Researcher: This site mixes exposed aromatic and aliphatic side chains with charged ones, so a binder has to cover greasy surface without stranding charges away from water. The target is the 8-oxo-dGTP diphosphatase of Candidatus Terrybacteria, or possibly one domain of it.

Target sequence: MLEIVPVIVAAIENREGKLLLMKRAPHKKWAPNVWNIVSGHIEENEEPHTAALREIEEETGLDVTLTQEYPIYDVDYEGKTWRTWAYRFQTAQDAPRLNDEHVAYQWVYADEIYSYEILPIVFEDLKQMGYIS

Starting nanobody: EVQLVESGGGLVQPGGSLRLSCAASGGTSSVNVMGWFRQAPGKEREFVAAILVSMGPAAYADSVKGRFTISADNSKNTAYLQMNSLKPEDTAVYYCAKIYYSDYIDWGQGTLVTVSS

The predicted pose of the binder on its target:
């Protein structure tokens, strides 16, 4: 049995249907100043949707309502299985309260996604969630 | 085990160009982010560029935008870094990396790039 590395990704939309992108802080060693979506590890004995809500609170402070769950996707890597739970949420709030991991945010339409310099792996997540083909 | 084989480092004058290559082997992942970090003497390793090999989107450090271009050949599981308009500040050991989320990075052995007049 391969070791599971469980993670979540969360797409947050405003009432206009725009996706929240957040700009990684300059102090990040990996891809500083590059755009991202909410993601994080699922903690021991934590349900995946609970982890998504925890990461959303930590990274954005937004109150959200779950609108869609996506099929789990796995990628095997060096004897581990990276298991991703992907969720779509909606918020009625206009602006997140970012922590020190991010320095800016933008609400973007799906057809604007390729005009942003986003973490490359996030494009796979966006494809799995149907934002891009 | 993932193995990363880098090539293309060397000595070049300021304003010159070099092309780095990195071939990855031994992995089983269908999702593949490859890139480069660099480490100058006395400094910490810093991000340079990365690309999603299967789809093509890339990201760059601000210090190299407009001068460096990362590209990939998915059929060869290989990433390339074209470095133009090189400056003495670009002198570093360049490490190829295979990246699966920010928590896991596999490293190559590094290739030295020296930019000096």
């Amino acid at each position: 049995m391969l070791e599971i590395v469980p993670v979540i990704v969360a797409a947050i939309e405003n009432r206009e249907g725009k996706l929240l992108l957040m700009k990684r802080a300059p102090h990040k060693k990996w891809a500083p100043n590059v755009w991202n979506i909410v993601s994080g590890h699922i903690e021991e004995n934590e349900e995946p949707h609970t982890a998504a809500l925890r990461e959303i609170e930590e990274e954005t402070g937004l109150d959200v309502t779950l609108t869609q769950e996506y099929p789990i996707y796995d990628v095997d890597y060096e004897g581990k299985t990276w298991r991703t739970w992907a969720y779509r949420f909606q918020t009625a709030q206009d602006a997140p309260r970012l922590n020190d991991e991010h320095v800016a945010y933008q609400w973007v339409y799906a057809d604007e996604i390729y005009s942003y310099e986003i973490l490359p792996i996030v494009f796979e997540d966006l494809k799995q969630m149907g934002y891009i083909s | 085990e993932v193995q990363l084989v880098e090539s293309g480092g060397g000595l070049v004058q300021p304003g010159g160009s070099l092309r780095l290559s990195c071939a990855a082997s031994g992995g089983t992942s269908s999702v593949n982010v490859m890139g480069w970090f660099r480490q100058a003497p006395g400094k910490e390793r810093e991000f340079v560029a990365a690309i999603l090999v299967s789809m093509g989107p890339a990201a760059y450090a601000d210090s190299v935008k407009g001068r460096f271009t990362i590209s990939a050949d998915n059929s060869k599981n290989t990433a390339y870094l074209q470095m133009n308009s090189l400056k003495p500040e670009d002198t570093a050991v360049y490490y190829c990396a295979k990246i699966y989320y920010s928590d896991y990075i596999d490293w190559g052995q590094g290739t030295l790039v020296t930019v000096s007049s």

Modeller: Every structure and outcome here is a computed prediction, untested by experiment. Numbering runs sequentially along each chain, not by an antibody scheme.

Researcher: The first step takes the binder's Ser29 to Arg, in CDR1. What happens?

Modeller: Ser29 makes a backbone-to-backbone hydrogen bond with the target's Asp76. The mutation is predicted to be deleterious. Arg29 holds no stable contact, so its bulk may shift the loop out of register. We keep serine.

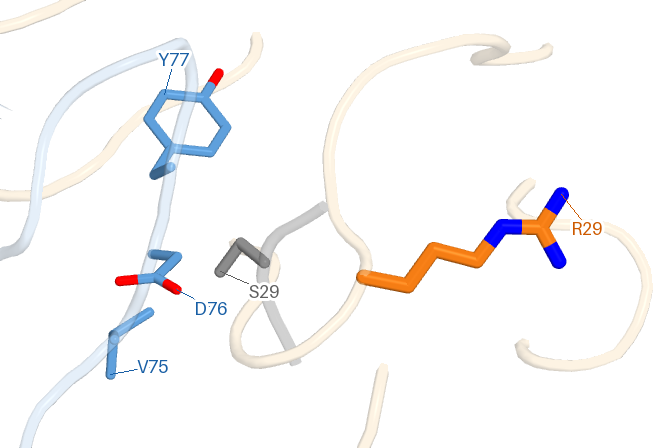
Ser29 to Arg near Val75, Asp76 and Tyr77, with the old side chain gray, the new one orange and target residues blue. The close-ups each come from a single predicted structure, whose polar contacts are dashed; some don't hold up in repeat predictions, and the text doesn't count them.

Researcher: And Ser102 to Leu, in CDR3?

Modeller: Ser102 rests against the target's Trp30. The predicted effect is neutral. Leucine moves to the target's Gly40 and His41, while binder Asp103 picks up Trp30 and a salt bridge to Arg24. These rearrangements apparently bring no net gain, so we leave them.

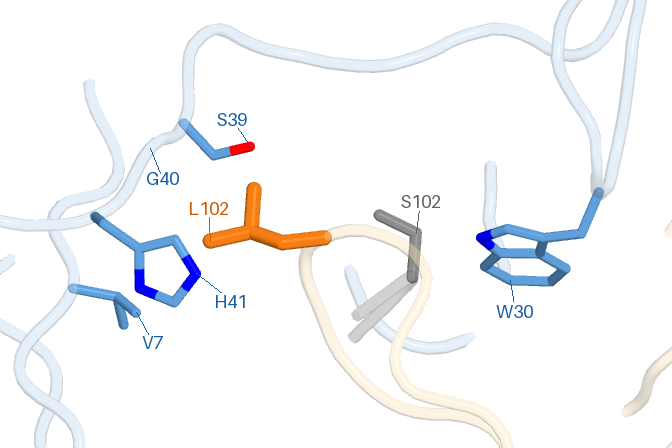
Ser102 to Leu, with the target's Trp30, Gly40 and His41.

Researcher: Next door, what about Asp103 to His?

Modeller: Asp103 only grazes the target's His41. This is predicted to be neutral too. The new histidine lies against His41, but that contact seems worth little, and aspartate stays.

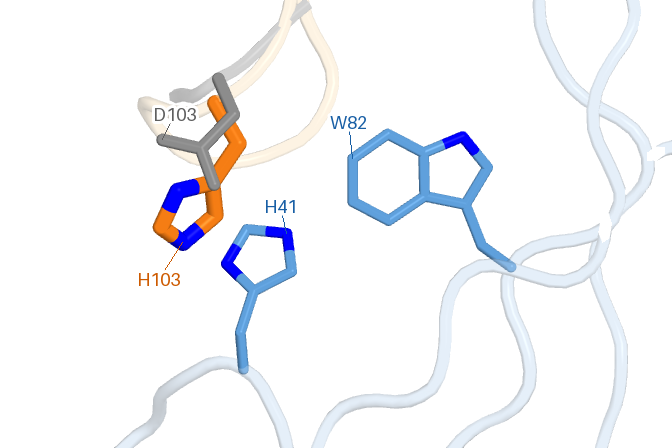
Asp103 to His, beside the target's His41 and Trp82.

Researcher: In CDR2, how does Met55 to Val fare?

Modeller: Met55 lies against Phe123 and Lys127 on a target helix. Valine is predicted to be strongly deleterious. No reliable bound arrangement emerges, so there are no new contacts to read. A short, branched side chain plausibly cannot replace methionine's flexible reach.

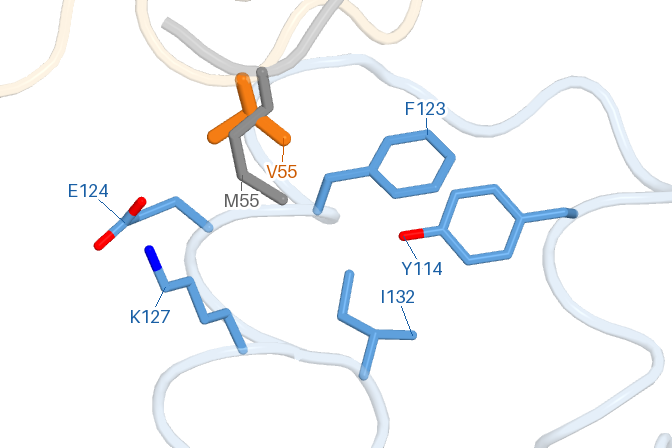
Met55 to Val, near the target's Phe123, Glu124 and Lys127.

Researcher: What if we take Tyr104 to Gly?

Modeller: This CDR3 tyrosine leans on the target's Trp82. Removing its ring comes out neutral in the prediction. Glycine just brushes the target's Tyr77 and Glu78, and binder Val33 loses Pro120. The ring looks dispensable, but with nothing gained we retain it.

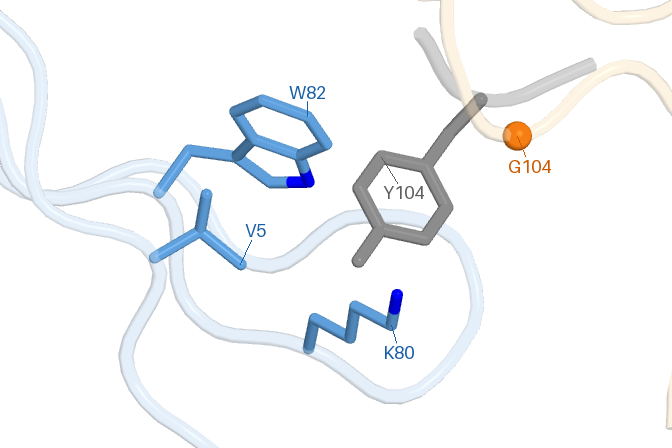
Tyr104 to Gly, with the target's Val5, Lys80 and Trp82.

Researcher: Back in CDR1, Ser30 to Asn?

Modeller: Ser30 has only a glancing contact with the target's Val75. The mutation is predicted to be neutral. Asparagine skims Asp74 and Val75, probably too lightly to matter. The starting nanobody is still the best design so far.

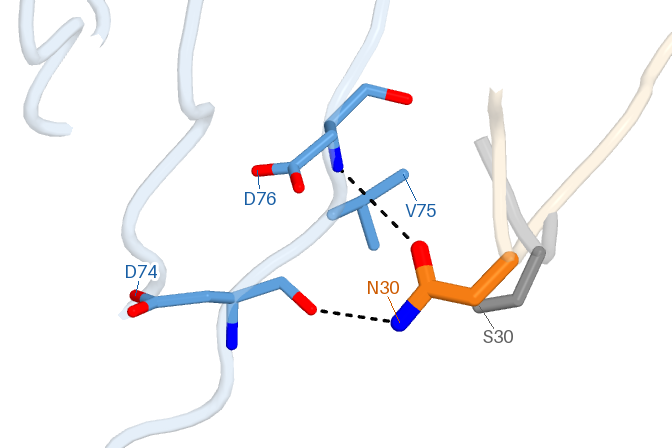
Ser30 to Asn, alongside the target's Asp74, Val75 and Asp76.

Researcher: What does Tyr101 to Thr do?

Modeller: Tyr101, in CDR3, touches the target's Val7, Trp82 and Ile121 and hydrogen-bonds to Asp125. The prediction is neutral, so tyrosine remains. Threonine keeps only Trp82, and the contacts don't explain why the losses cost so little.

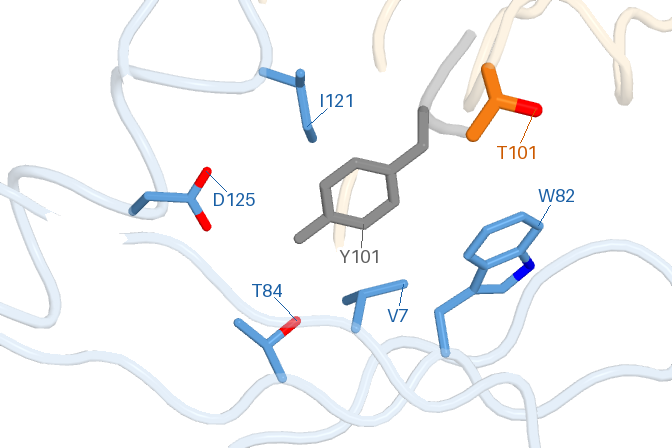
Tyr101 to Thr, among the target's Val7, Trp82, Ile121 and Asp125.

Researcher: And Ser102 to Phe?

Modeller: We start again from serine against the target's Trp30. Phenylalanine is predicted to be beneficial. It spans the target's Val7, Ser39, Gly40, His41 and Trp82. A broad, flat ring probably fills this space as neither serine nor leucine can. This becomes the best design so far.

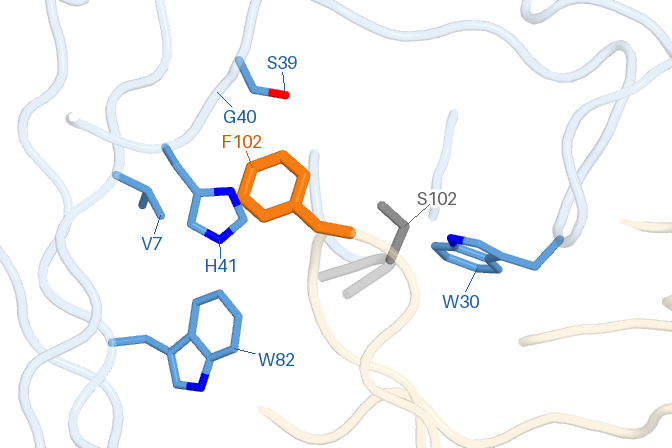
Ser102 to Phe, with the target's Val7, Ser39, Gly40, His41 and Trp82.

Researcher: With Phe102 in place, what about Tyr100 to Met?

Modeller: Tyr100 sits among the target's Val75, Tyr77, Trp82 and Ile121. The swap is predicted to be neutral. Methionine keeps all but Ile121. Elsewhere, binder Tyr101 gains packing against Val9 and Asp125, while binder Phe37 loses Trp30. Hydrophobic bulk seems sufficient here, though we stay with tyrosine.

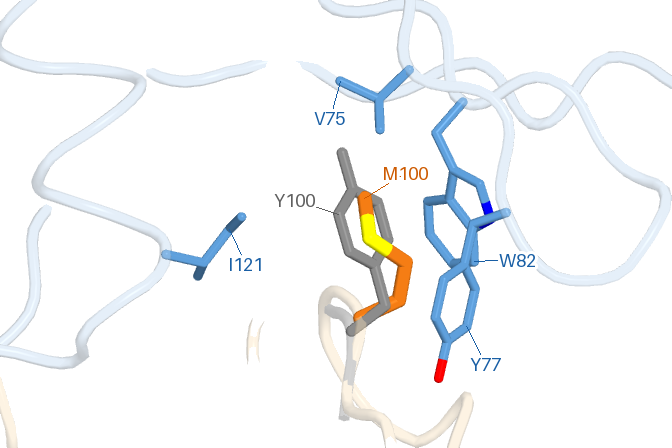
Tyr100 to Met, amid the target's Val75, Tyr77, Trp82 and Ile121.

Researcher: How does Tyr101 to Thr behave in this background?

Modeller: Tyr101 now contacts the target's Trp82 and Ile121, still bonding to Asp125. This time threonine is predicted to be deleterious. It hardly reaches Trp82, binder Ile99 loses its backbone hydrogen bond to Tyr77, and Tyr100 loses Ile121. With Phe102 present, the loop may depend more on a long residue at 101, so tyrosine stays.

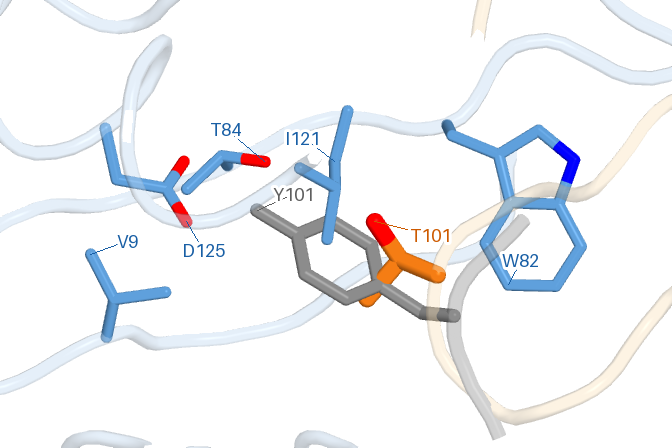
Tyr101 to Thr, near the target's Val9, Trp82, Ile121 and Asp125.

Researcher: What about the binder's Val33 to Leu, in CDR1?

Modeller: Val33 nestles against the target's Pro120 and Ile121. A deleterious effect is predicted. Leucine keeps Pro120 but trades Ile121 for Trp30, and binder Asp62 gains a hydrogen bond to the target's Asn33. The space may be too tight for an extra carbon. We keep valine.

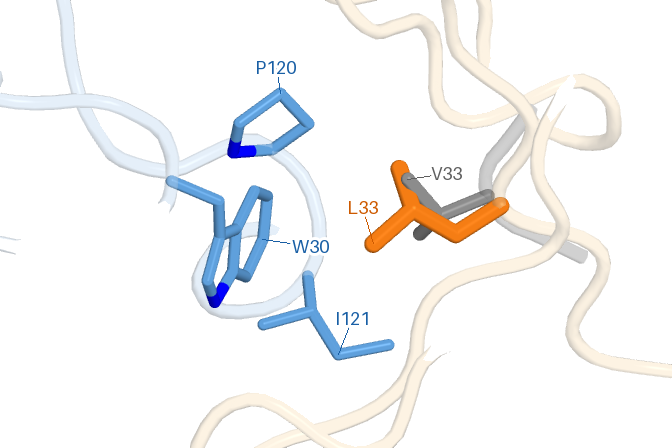
Val33 to Leu, with the target's Trp30, Pro120 and Ile121.

Researcher: And Ile99 to Ser, in CDR3?

Modeller: Ile99 touches the target's Trp30, and its backbone hydrogen-bonds to Tyr77. Serine is predicted to be beneficial and is carried forward. The backbone bond survives, while the Trp30 contact goes. Binder Phe102 shifts from Val7 and Ser39 to Trp30 and Leu119, Asp103 hydrogen-bonds to His41, and Val33 loses Pro120. The smaller residue may give the loop room to settle.

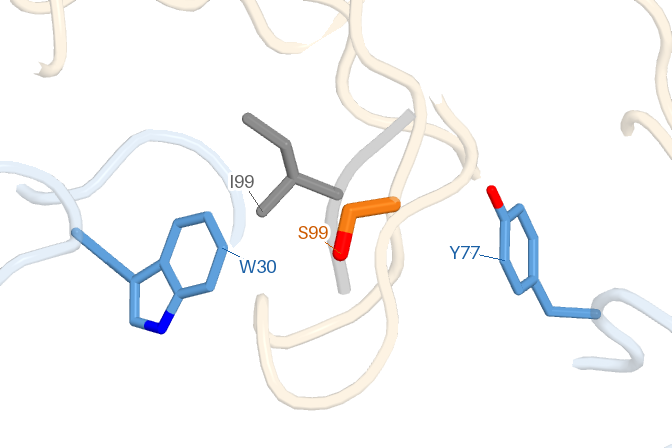
Ile99 to Ser, beside the target's Trp30 and Tyr77.

Researcher: From there, Val33 to Ile?

Modeller: The binder's Val33 now rests on the target's Ile121. Isoleucine is predicted to be strongly deleterious, so valine remains. It touches Trp30, Pro120 and Ile121, but wider contact need not mean better fit. As with leucine, crowding is a plausible cause.

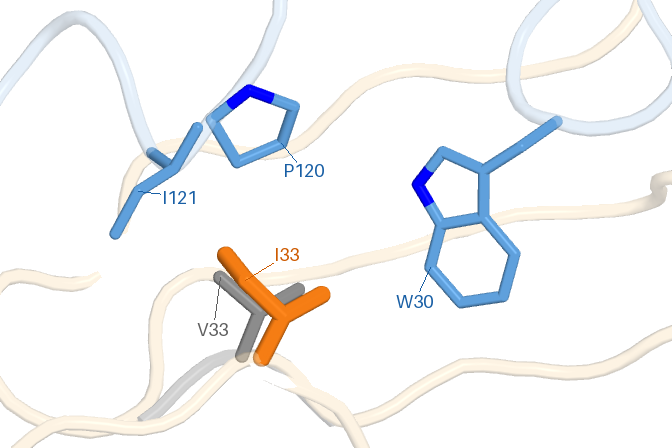
Val33 to Ile, among the target's Trp30, Pro120 and Ile121.

Researcher: What happens with Ile51 to Leu, in CDR2?

Modeller: Ile51 scarcely meets the target's Pro120. The predicted effect is strongly deleterious, and we drop the mutation. The complex cannot be placed with confidence. So faint a contact doesn't explain that; perhaps isoleucine supports the shape of CDR2 from within.

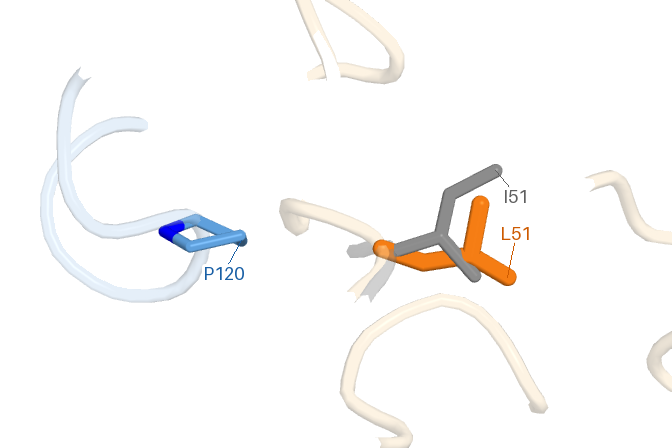
Ile51 to Leu, overlaid on the earlier design's pose near the target's Pro120.

Researcher: And Tyr101 to Arg?

Modeller: Tyr101 still lies against the target's Trp82 and Ile121, hydrogen-bonded to Asp125. Arginine is predicted to be beneficial, and we keep it. It preserves the packing, hydrogen-bonds to the target's Thr84 and forms a salt bridge with Asp125. Its long stem probably replaces the ring, while its positive tip complements the acid.

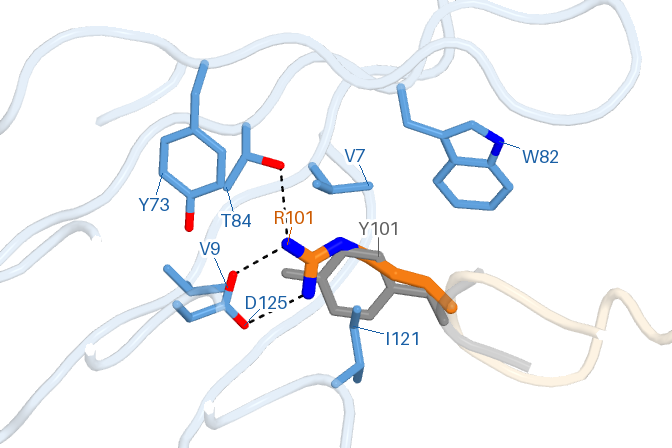
Tyr101 to Arg, with the target's Trp82, Thr84, Ile121 and Asp125.

Researcher: Which design is best overall?

Modeller: The one carrying Ser102 to Phe, Ile99 to Ser and Tyr101 to Arg. It is predicted to be far better than the start, with a confidently modelled interface.

Final nanobody: EVQLVESGGGLVQPGGSLRLSCAASGGTSSVNVMGWFRQAPGKEREFVAAILVSMGPAAYADSVKGRFTISADNSKNTAYLQMNSLKPEDTAVYYCAKSYRFDYIDWGQGTLVTVSS

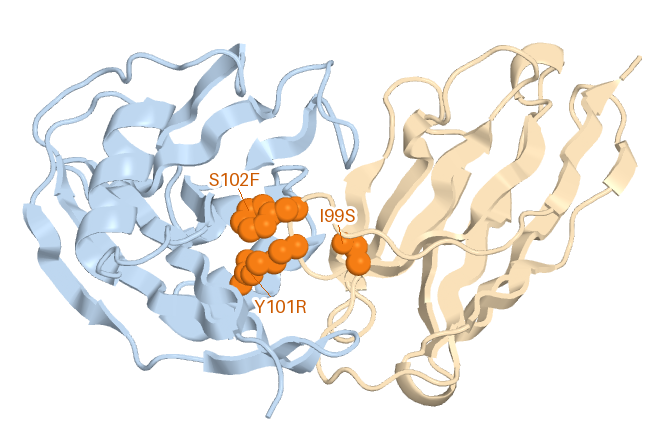
The whole final complex, with the target pale blue, the binder pale orange and side chains that differ from the start as orange spheres.

Researcher: So what does this target want from a binder?

Modeller: The predictions favor hydrophobic cover with well-placed charge. In CDR3, that means a small residue at 99, hydrophobic bulk at 100 against the target's Val75, Tyr77 and Trp82, and a long, positive side chain at 101 reaching Asp125. Phenylalanine is favored at 102, although it shows no steady target contact in the final model, leaving its role uncertain.

Elsewhere they favor compact Val33 against the target's Ile121, flexible Met55 against Phe123 and Lys127, and Ser29 beside Asp76. The framework's Phe37 and Phe47 cover the target's Trp30 and Lys65 pairs with Glu117, though no step varies them.

The predictions argue against enlarging binder Val33, shortening Met55, moving the branch of Ile51, putting arginine at 29, or shrinking 101 once Phe102 is present. The mutations tried at binder positions 30, 103 and 104 make little predicted difference.